Nanobody design against a BrnT family toxin

The target is a bacterial toxin of the BrnT family, or possibly one domain of it. The binder is a nanobody of 117 residues.

Target sequence: MEIFEGIDGFQWDVSNIEKNHLKHDVLSSECEEIFFNNPLLVFEDIKHSHHEARYYVLGKTNNNRSLFVVFAVRNKLIRVISARDMSKKERSIYETEAKKNTDV

Starting nanobody sequence: QVQLQESGGGLVQPGGSLRLSCAASGSISSFFLVGWYRQAPGKQRELVAAINRLGLTKYADSVKGRFTISRDNAKNTVYLQMNSLKPEDTAVYYCTAQRPGSKYDYWGQGTQVTVSS

Predicted starting complex, target first:
Amino acid sequence: MEIFEGIDGFQWDVSNIEKNHLKHDVLSSECEEIFFNNPLLVFEDIKHSHHEARYYVLGKTNNNRSLFVVFAVRNKLIRVISARDMSKKERSIYETEAKKNTDV
Amino acid sequence: QVQLQESGGGLVQPGGSLRLSCAASGSISSFFLVGWYRQAPGKQRELVAAINRLGLTKYADSVKGRFTISRDNAKNTVYLQMNSLKPEDTAVYYCTAQRPGSKYDYWGQGTQVTVSS
């Protein structure tokens, strides 16, 4: 969790914009939104972290759409690798963790 | 249970600078989102800047390039550096914080910033 100090923003180019939009109907703006909507669950993807660390996140857009997003950090920028709607299993994990983090 | 205290407001001429500070009674590294809102007389409260637990920032369009939000986890303090101040920036500035998973926002009492021409 502390390994994200110094993130300056997002890195977008045609390849990652087009891939996610055409395949799963997820906009780059929706991917960015989830990083500012509570809660956000972050996991390290150890299985796919050969030469650079990869992460996946479960989060909500401003319009309450539930997303699964895979990203890497390059030069202090988040590069989204893939984005799609959460599966049923992922949504269950997300809702369970959201209840644990509820404040009084 | 979390107290936020703003400081650094005051009177400044157009083109000047101020640095606002927000001291938290708890660890700021535990918050999901910390930020600054402002409200001018007769206007709705608006987001100025926010920083999330990953260090990502966002800004209102009206302040981009002039204001910078930052945090110092060791001092439990969030800062708003305000440069190139304009009369339109005159407002009460509030520090806000949100815990992970919580819908409740904590608010400070506010600090007055006045930019007089």

The site combines a hydrophobic surface, including the target's Phe4, Ile7, Phe35, Phe36 and Ile78, with a loop running from its Asn37 to Leu40. Residues are numbered sequentially along each chain, not by an antibody scheme. All structures and binding outcomes here are computed, and none is measured. Each variant is built on and compared with the reference, meaning the best design so far, beginning with the starting nanobody.

1. The first variant changes the binder's leucine 54 to methionine. This CDR2 leucine lies against the target's Phe4 and Phe35. The mutation is predicted to stabilize the complex, and the variant becomes the reference. Met54 touches the same residues, so the contacts alone do not explain the gain, although a longer, more flexible side chain may fit the aromatic rings better.

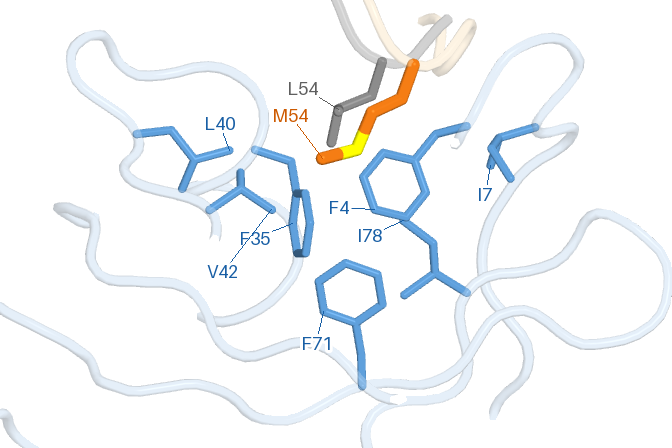
Leucine 54 to methionine, with the old side chain in gray, the new one in orange and target residues, including Phe4, Ile7 and Phe35, in blue. Throughout, dashed lines are the polar contacts of just the one model drawn; the text follows the consensus of the predictions, so the two can differ.

2. Two binder mutations come together: lysine 58 to glutamate in CDR2 and serine 102 to glycine in CDR3. Lys58 rests on the target's Phe36, and Ser102 makes a backbone hydrogen bond to its Asn38. The pair is predicted to destabilize the complex greatly, and neither mutation is kept. No reliable binding arrangement emerges. A carboxylate may be unwelcome beside Phe36, or glycine may loosen CDR3, but the effects cannot be separated.

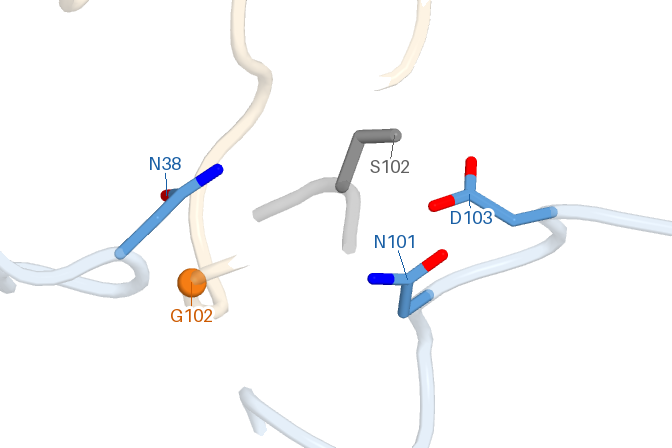
Serine 102 to glycine, overlaid on the reference pose, near the target's Asn38, Asn101 and Asp103.

3. The binder's valine 34 goes to isoleucine and its arginine 99 to tyrosine. Val34, in CDR1, has no consistent target contact, while Arg99, in CDR3, hydrogen-bonds through its backbone to the target's Asn38. Together the mutations are predicted to stabilize the complex, and both enter the reference. Ile34 stays out of the interface and Tyr99 keeps the backbone bond. The benefit may be indirect, through loop shape, and cannot be assigned to either mutation.

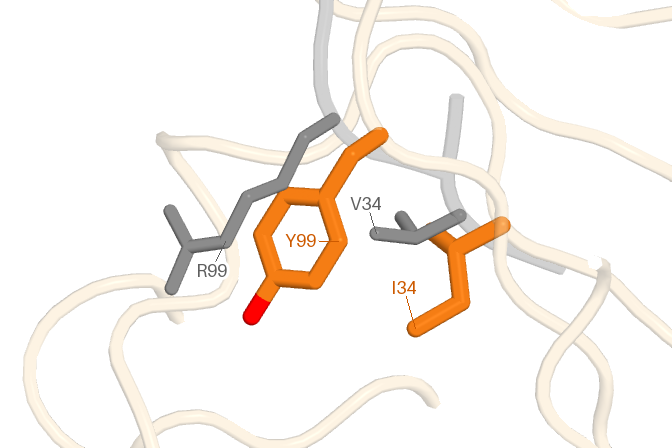
Valine 34 to isoleucine and arginine 99 to tyrosine, with no target residue close enough to draw.

4. This variant changes the binder's phenylalanine 32 to tyrosine and glycine 101 to proline. Phe32, in CDR1, sits against the target's Phe36, Asn37, Asn38 and Leu40, and the backbone of Gly101, in CDR3, hydrogen-bonds to Asn38. A large destabilization is predicted, so the reference stands. The nanobody shifts position: Tyr32 meets the target's Asn38 and Pro39 and hydrogen-bonds to its Asn101, while Pro101 trades the Asn38 bond for contact with the target's Thr102 and Val104. CDR2 slips too, with Asn52 leaving the target's Phe36 and Met54 moving its backbone bond from the target's Ile7 to Phe4. Either the added hydroxyl or proline's rigid backbone, which lacks an amide hydrogen, could be responsible.

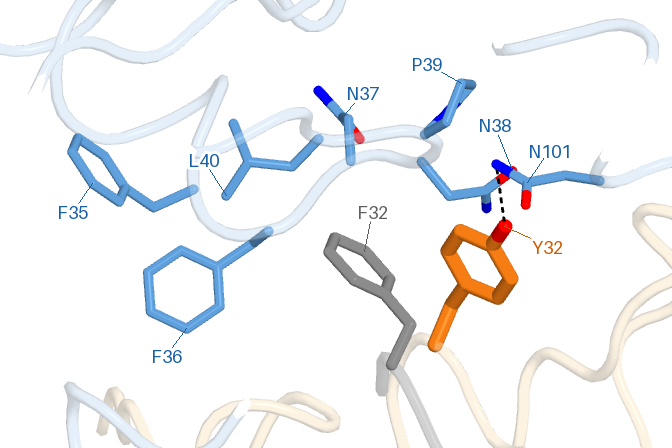
Phenylalanine 32 to tyrosine, with the target's Phe35 through Leu40 and Asn101.

5. The binder's phenylalanine 32 goes to threonine, replacing the ring that contacts the target's Phe36, Asn37, Asn38 and Leu40. This is predicted to destabilize the complex severely and is dropped. The model finds no dependable placement for the nanobody. A short, polar side chain probably cannot cover the surface that the ring spans, which suggests that Phe32 is an anchor.

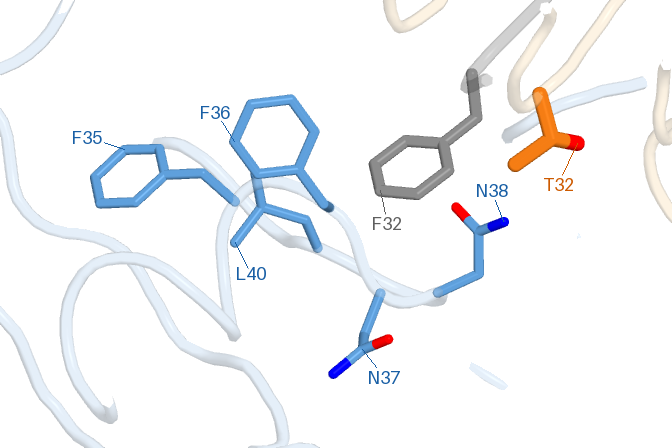
Phenylalanine 32 to threonine, beside the target's Phe35, Phe36, Asn37, Asn38 and Leu40.

6. The binder's methionine 54 goes back to leucine. In the current reference, Met54 touches the target's Phe4, Ile7 and Phe35 and forms a backbone-to-backbone hydrogen bond with Ile7. The reversal is predicted to destabilize the complex, so methionine stays. Leu54 retains Phe4 and Phe35 but loses both interactions with Ile7, while the binder's Arg53 picks up the target's Met1. As in variant 1, the unbranched side chain seems to suit this hydrophobic patch better.

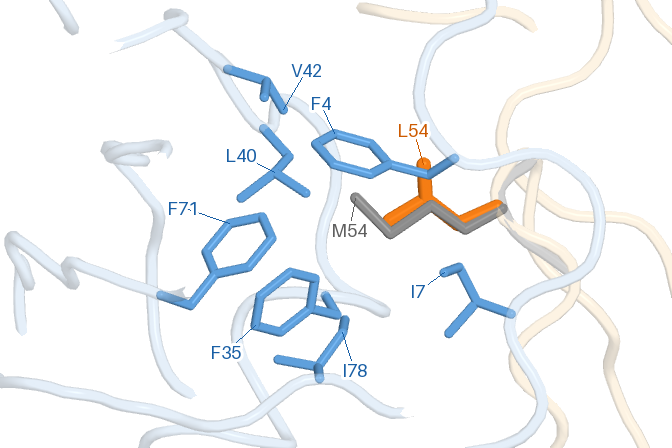
Methionine 54 to leucine, among target residues including Phe4, Ile7 and Phe35.

7. Next in CDR2, the binder's arginine 53 goes to phenylalanine. The arginine only grazes the target's Phe4. The prediction is a more stable complex, and this variant takes over as the reference. Phe53 lies against the target's Leu40, and neighboring Met54 now also reaches the target's Phe71 and Ile78. An aromatic ring likely matches this nonpolar surface better than a charged group does, and may help the loop settle more deeply.

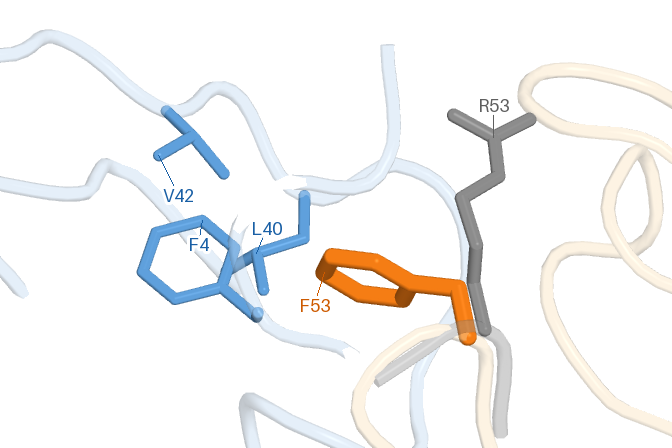
Arginine 53 to phenylalanine, near the target's Phe4, Leu40 and Val42.

8. The binder's phenylalanine 32 goes to valine, together with alanine 50 to methionine in CDR2. Phe32 covers the target's Phe36, Asn37, Asn38 and Leu40, whereas Ala50 only brushes Phe36. The combination is predicted to destabilize the complex strongly and is set aside. Val32 keeps just a faint contact with Asn38, Met50 still hardly meets Phe36, and the binder's Asn52 loses its packing there. Loss of the ring is a likely cause, given variant 5, though Met50 may contribute.

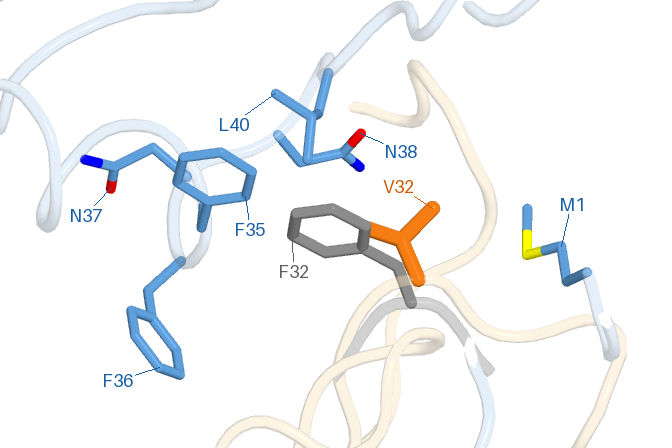
Phenylalanine 32 to valine, with the target's Met1 and Phe35 through Leu40.

9. The binder's alanine 50 and glycine 101 both go to tyrosine. Ala50 lightly touches the target's Phe36, and Gly101 makes its backbone bond to the target's Asn38. The complex is predicted to be destabilized, and the reference is retained. Tyr50 has no lasting target contact. Tyr101 keeps the bond and adds packing on the target's Pro39, Leu41 and Asn101, and the binder's Gln98 gains packing on Asn38. The added contacts do not explain the loss; a bulky ring at position 50 may disturb the binder, but that mutation is not tested alone.

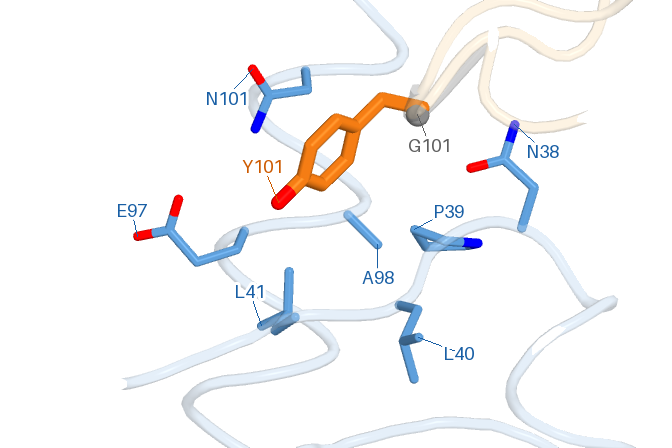
Glycine 101 to tyrosine, near target residues including Asn38, Pro39, Leu41 and Asn101.

10. Within CDR3, the binder's glutamine 98 goes to aspartate and glycine 101 to phenylalanine. Both original residues hydrogen-bond to the target's Asn38, the glycine through its backbone. Predicted stability is about the same, and neither mutation is adopted. Both bonds survive, and Phe101 contacts the target's Pro39, Leu41 and Asn101. In CDR2, Phe53 gains the target's Met1 while Leu56 loses its Ile78. The extra packing may be worth little, or gains and losses may cancel.

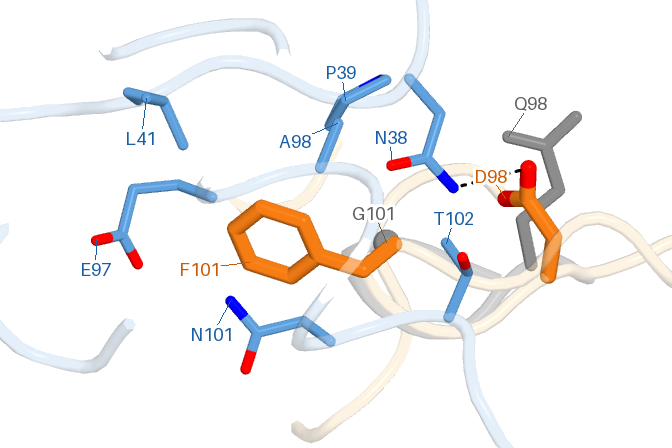
Glycine 101 to phenylalanine and glutamine 98 to aspartate, with target residues including Asn38, Pro39, Leu41 and Asn101.

11. The binder's serine 30, a CDR1 residue with no regular target contact, goes to glutamate. The mutation is predicted to leave stability essentially unchanged and is not carried forward. Glu30 finds no steady partner either, so its charge probably stays in solvent.

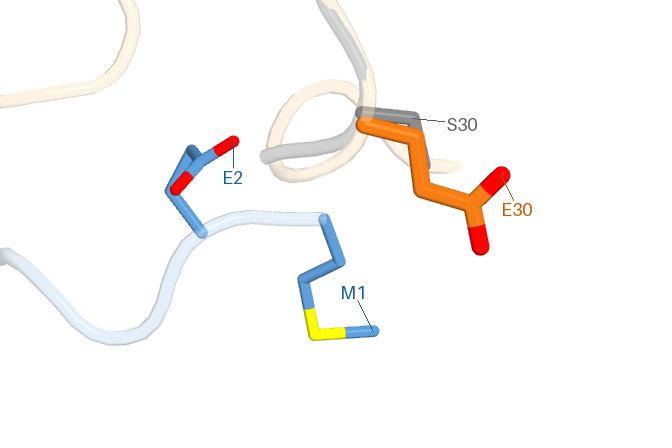
Serine 30 to glutamate, with the target's Met1 and Glu2.

12. The binder's phenylalanine 32 goes to isoleucine and its methionine 54 to phenylalanine. Phe32 rests on the target's Phe36, Asn37, Asn38 and Leu40; Met54 contacts its Phe4, Ile7, Phe35, Phe71 and Ile78 and shares a backbone bond with Ile7. These mutations are predicted to destabilize the complex sharply, and both are discarded. The modelled pose is too uncertain to assign contacts. Isoleucine may be a poor substitute for a flat ring, and a rigid ring may not fit where methionine does, but either could account for the result.

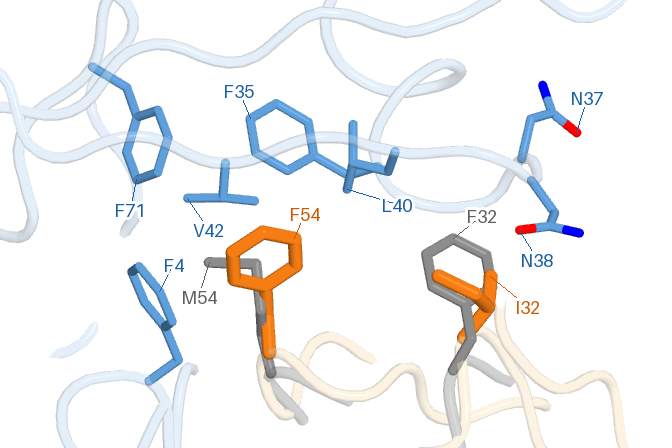
Methionine 54 to phenylalanine and phenylalanine 32 to isoleucine, with target residues including Phe4, Phe35, Asn38 and Leu40.

13. In CDR1, the binder's isoleucine 28 goes to leucine. Ile28 makes no persistent contact with the target. No clear change in stability is predicted, and the reference keeps isoleucine. Leu28 also stays off the target, although the binder's Phe53 gains contact with the target's Met1. A conservative swap outside the interface plausibly matters little.

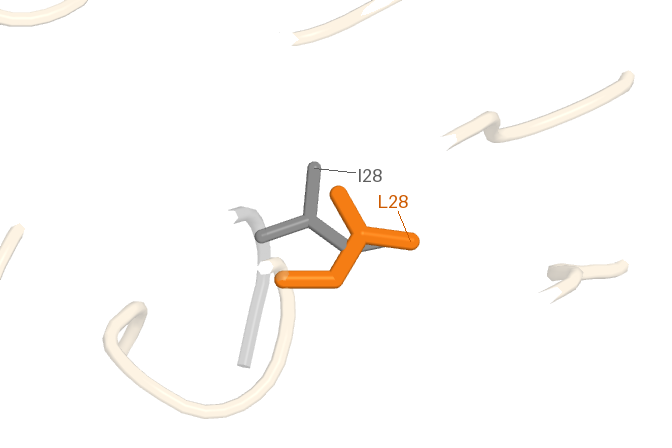
Isoleucine 28 to leucine, with no target residue near enough to show.

14. The binder's glycine 101, whose backbone bonds to the target's Asn38, goes to leucine. This is predicted neither to stabilize nor to destabilize the complex appreciably, so glycine remains. Leu101 preserves the bond and touches the target's Pro39 and Asn101. As with phenylalanine in variant 10, there seems to be room for a side chain but little reward for it.

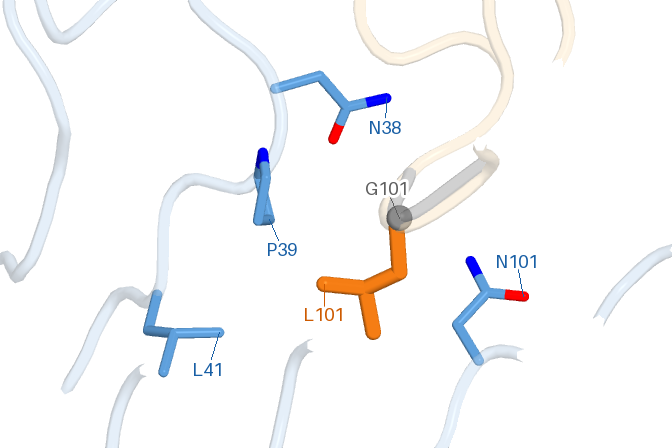
Glycine 101 to leucine, beside the target's Asn38, Pro39, Leu41 and Asn101.

15. The binder's leucine 33 goes to glutamate and methionine 54 to leucine. Leu33, in CDR1, leans on the target's Phe36, and Met54 fills the patch formed by the target's Phe4, Ile7, Phe35, Phe71 and Ile78. The predicted result is a heavily destabilized complex, and the variant is not kept. Glu33 makes only glancing contact with Phe36, and Leu54 holds the Ile7 backbone bond but falls short of Phe71 and Ile78. The binder's Asn52 and Leu56 lose packing on Phe36 and Ile78 respectively, while its Gln98 gains packing on the target's Asn38. Leucine at 54 costs less in variant 6, so a charge beside Phe36 probably adds to the damage, though the references differ.

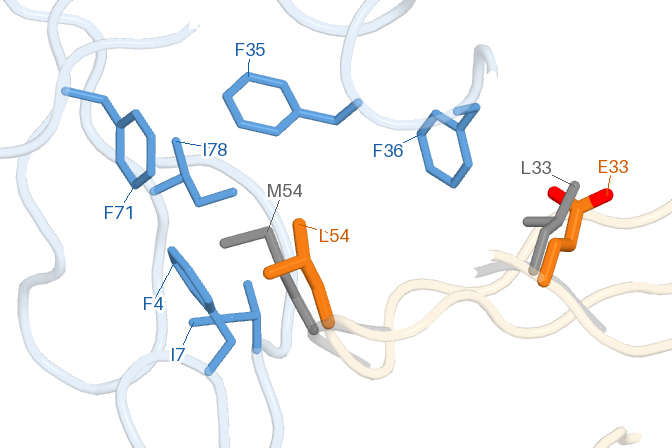
Methionine 54 to leucine and leucine 33 to glutamate, with target residues including Phe35, Phe36, Phe71 and Ile78.

16. The binder's serine 29 goes to alanine and lysine 58 to leucine. Ser29, in CDR1, skims the target's Glu2 and Glu5, and Lys58 lies on its Phe36. Stability is predicted to stay roughly level, and the reference is unchanged. Ala29 still skims Glu2, and Leu58 maintains the Phe36 contact. This suggests that position 58 supplies nonpolar packing and does not need a positive charge.

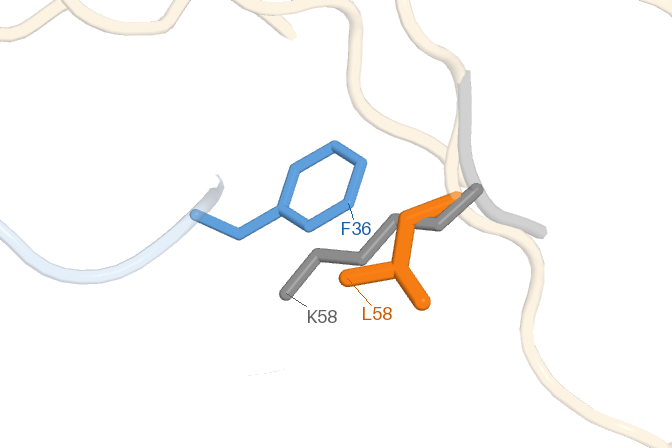
Lysine 58 to leucine, next to the target's Phe36.

17. In CDR3, the binder's tyrosine 104 goes to asparagine. The tyrosine has only marginal contact with the target's Val104. The mutation is predicted to be about neutral and is not taken up. Asn104 is similarly marginal, now near the target's Asp103, so this position probably contributes little.

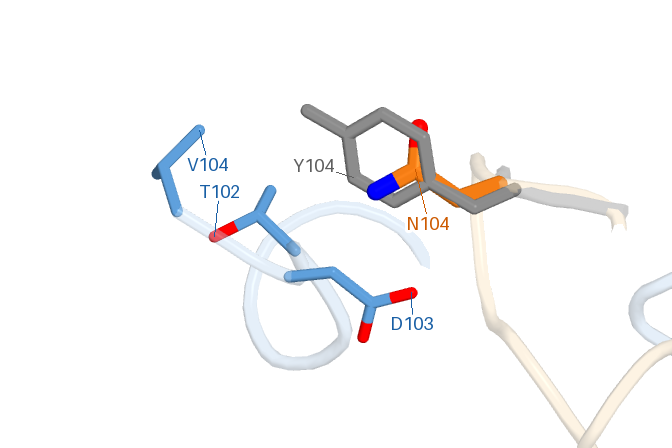
Tyrosine 104 to asparagine, near the target's Thr102, Asp103 and Val104.

The best design overall is variant 7. It carries valine 34 to isoleucine, arginine 53 to phenylalanine, leucine 54 to methionine and arginine 99 to tyrosine. It is predicted to form a far more stable complex than the starting nanobody, with a confidently modelled interface.

Final nanobody sequence: QVQLQESGGGLVQPGGSLRLSCAASGSISSFFLIGWYRQAPGKQRELVAAINFMGLTKYADSVKGRFTISRDNAKNTVYLQMNSLKPEDTAVYYCTAQYPGSKYDYWGQGTQVTVSS

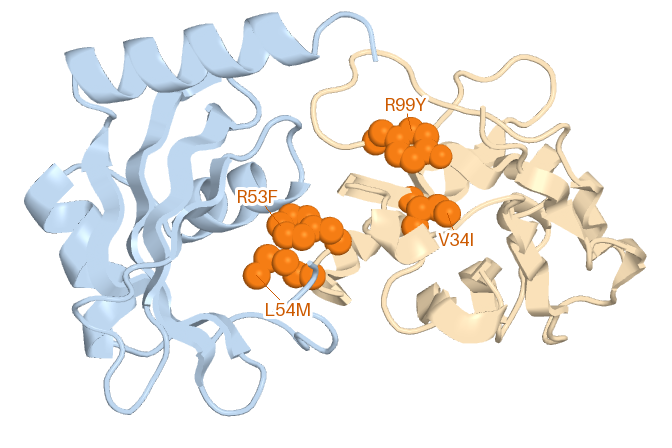
The whole final complex, with the target in pale blue, the binder in pale orange and the side chains that differ from the start as orange spheres.

Against this target, the predictions favor phenylalanine at binder position 32, spanning the target's Phe36, Asn37, Asn38 and Leu40; every variant that replaces it fares much worse. They also favor a hydrophobic CDR2 tip, with phenylalanine at 53 on the target's Leu40 and methionine rather than leucine at 54, reaching the target's Phe71 and Ile78. The binder's Leu56 packs alongside and its Asn52 hydrogen-bonds to the backbone of the target's Phe35, though neither is varied. Around the target's Phe36, the predictions favor side chains that offer nonpolar packing at binder positions 33 and 58.

In CDR3, the favored design hydrogen-bonds to the target's Asn38 through Gln98 and the backbones of Tyr99, Gly101 and Ser102, with Tyr99 and Ile34 supported only as a pair. Extra bulk at binder position 101 brings no predicted gain, nor do the mutations tried at 28, 29, 30 and 104. The predictions argue against glutamate at 33 or 58, large residues at 50, phenylalanine at 54, proline at 101 and glycine at 102, although each of these appears only alongside another mutation.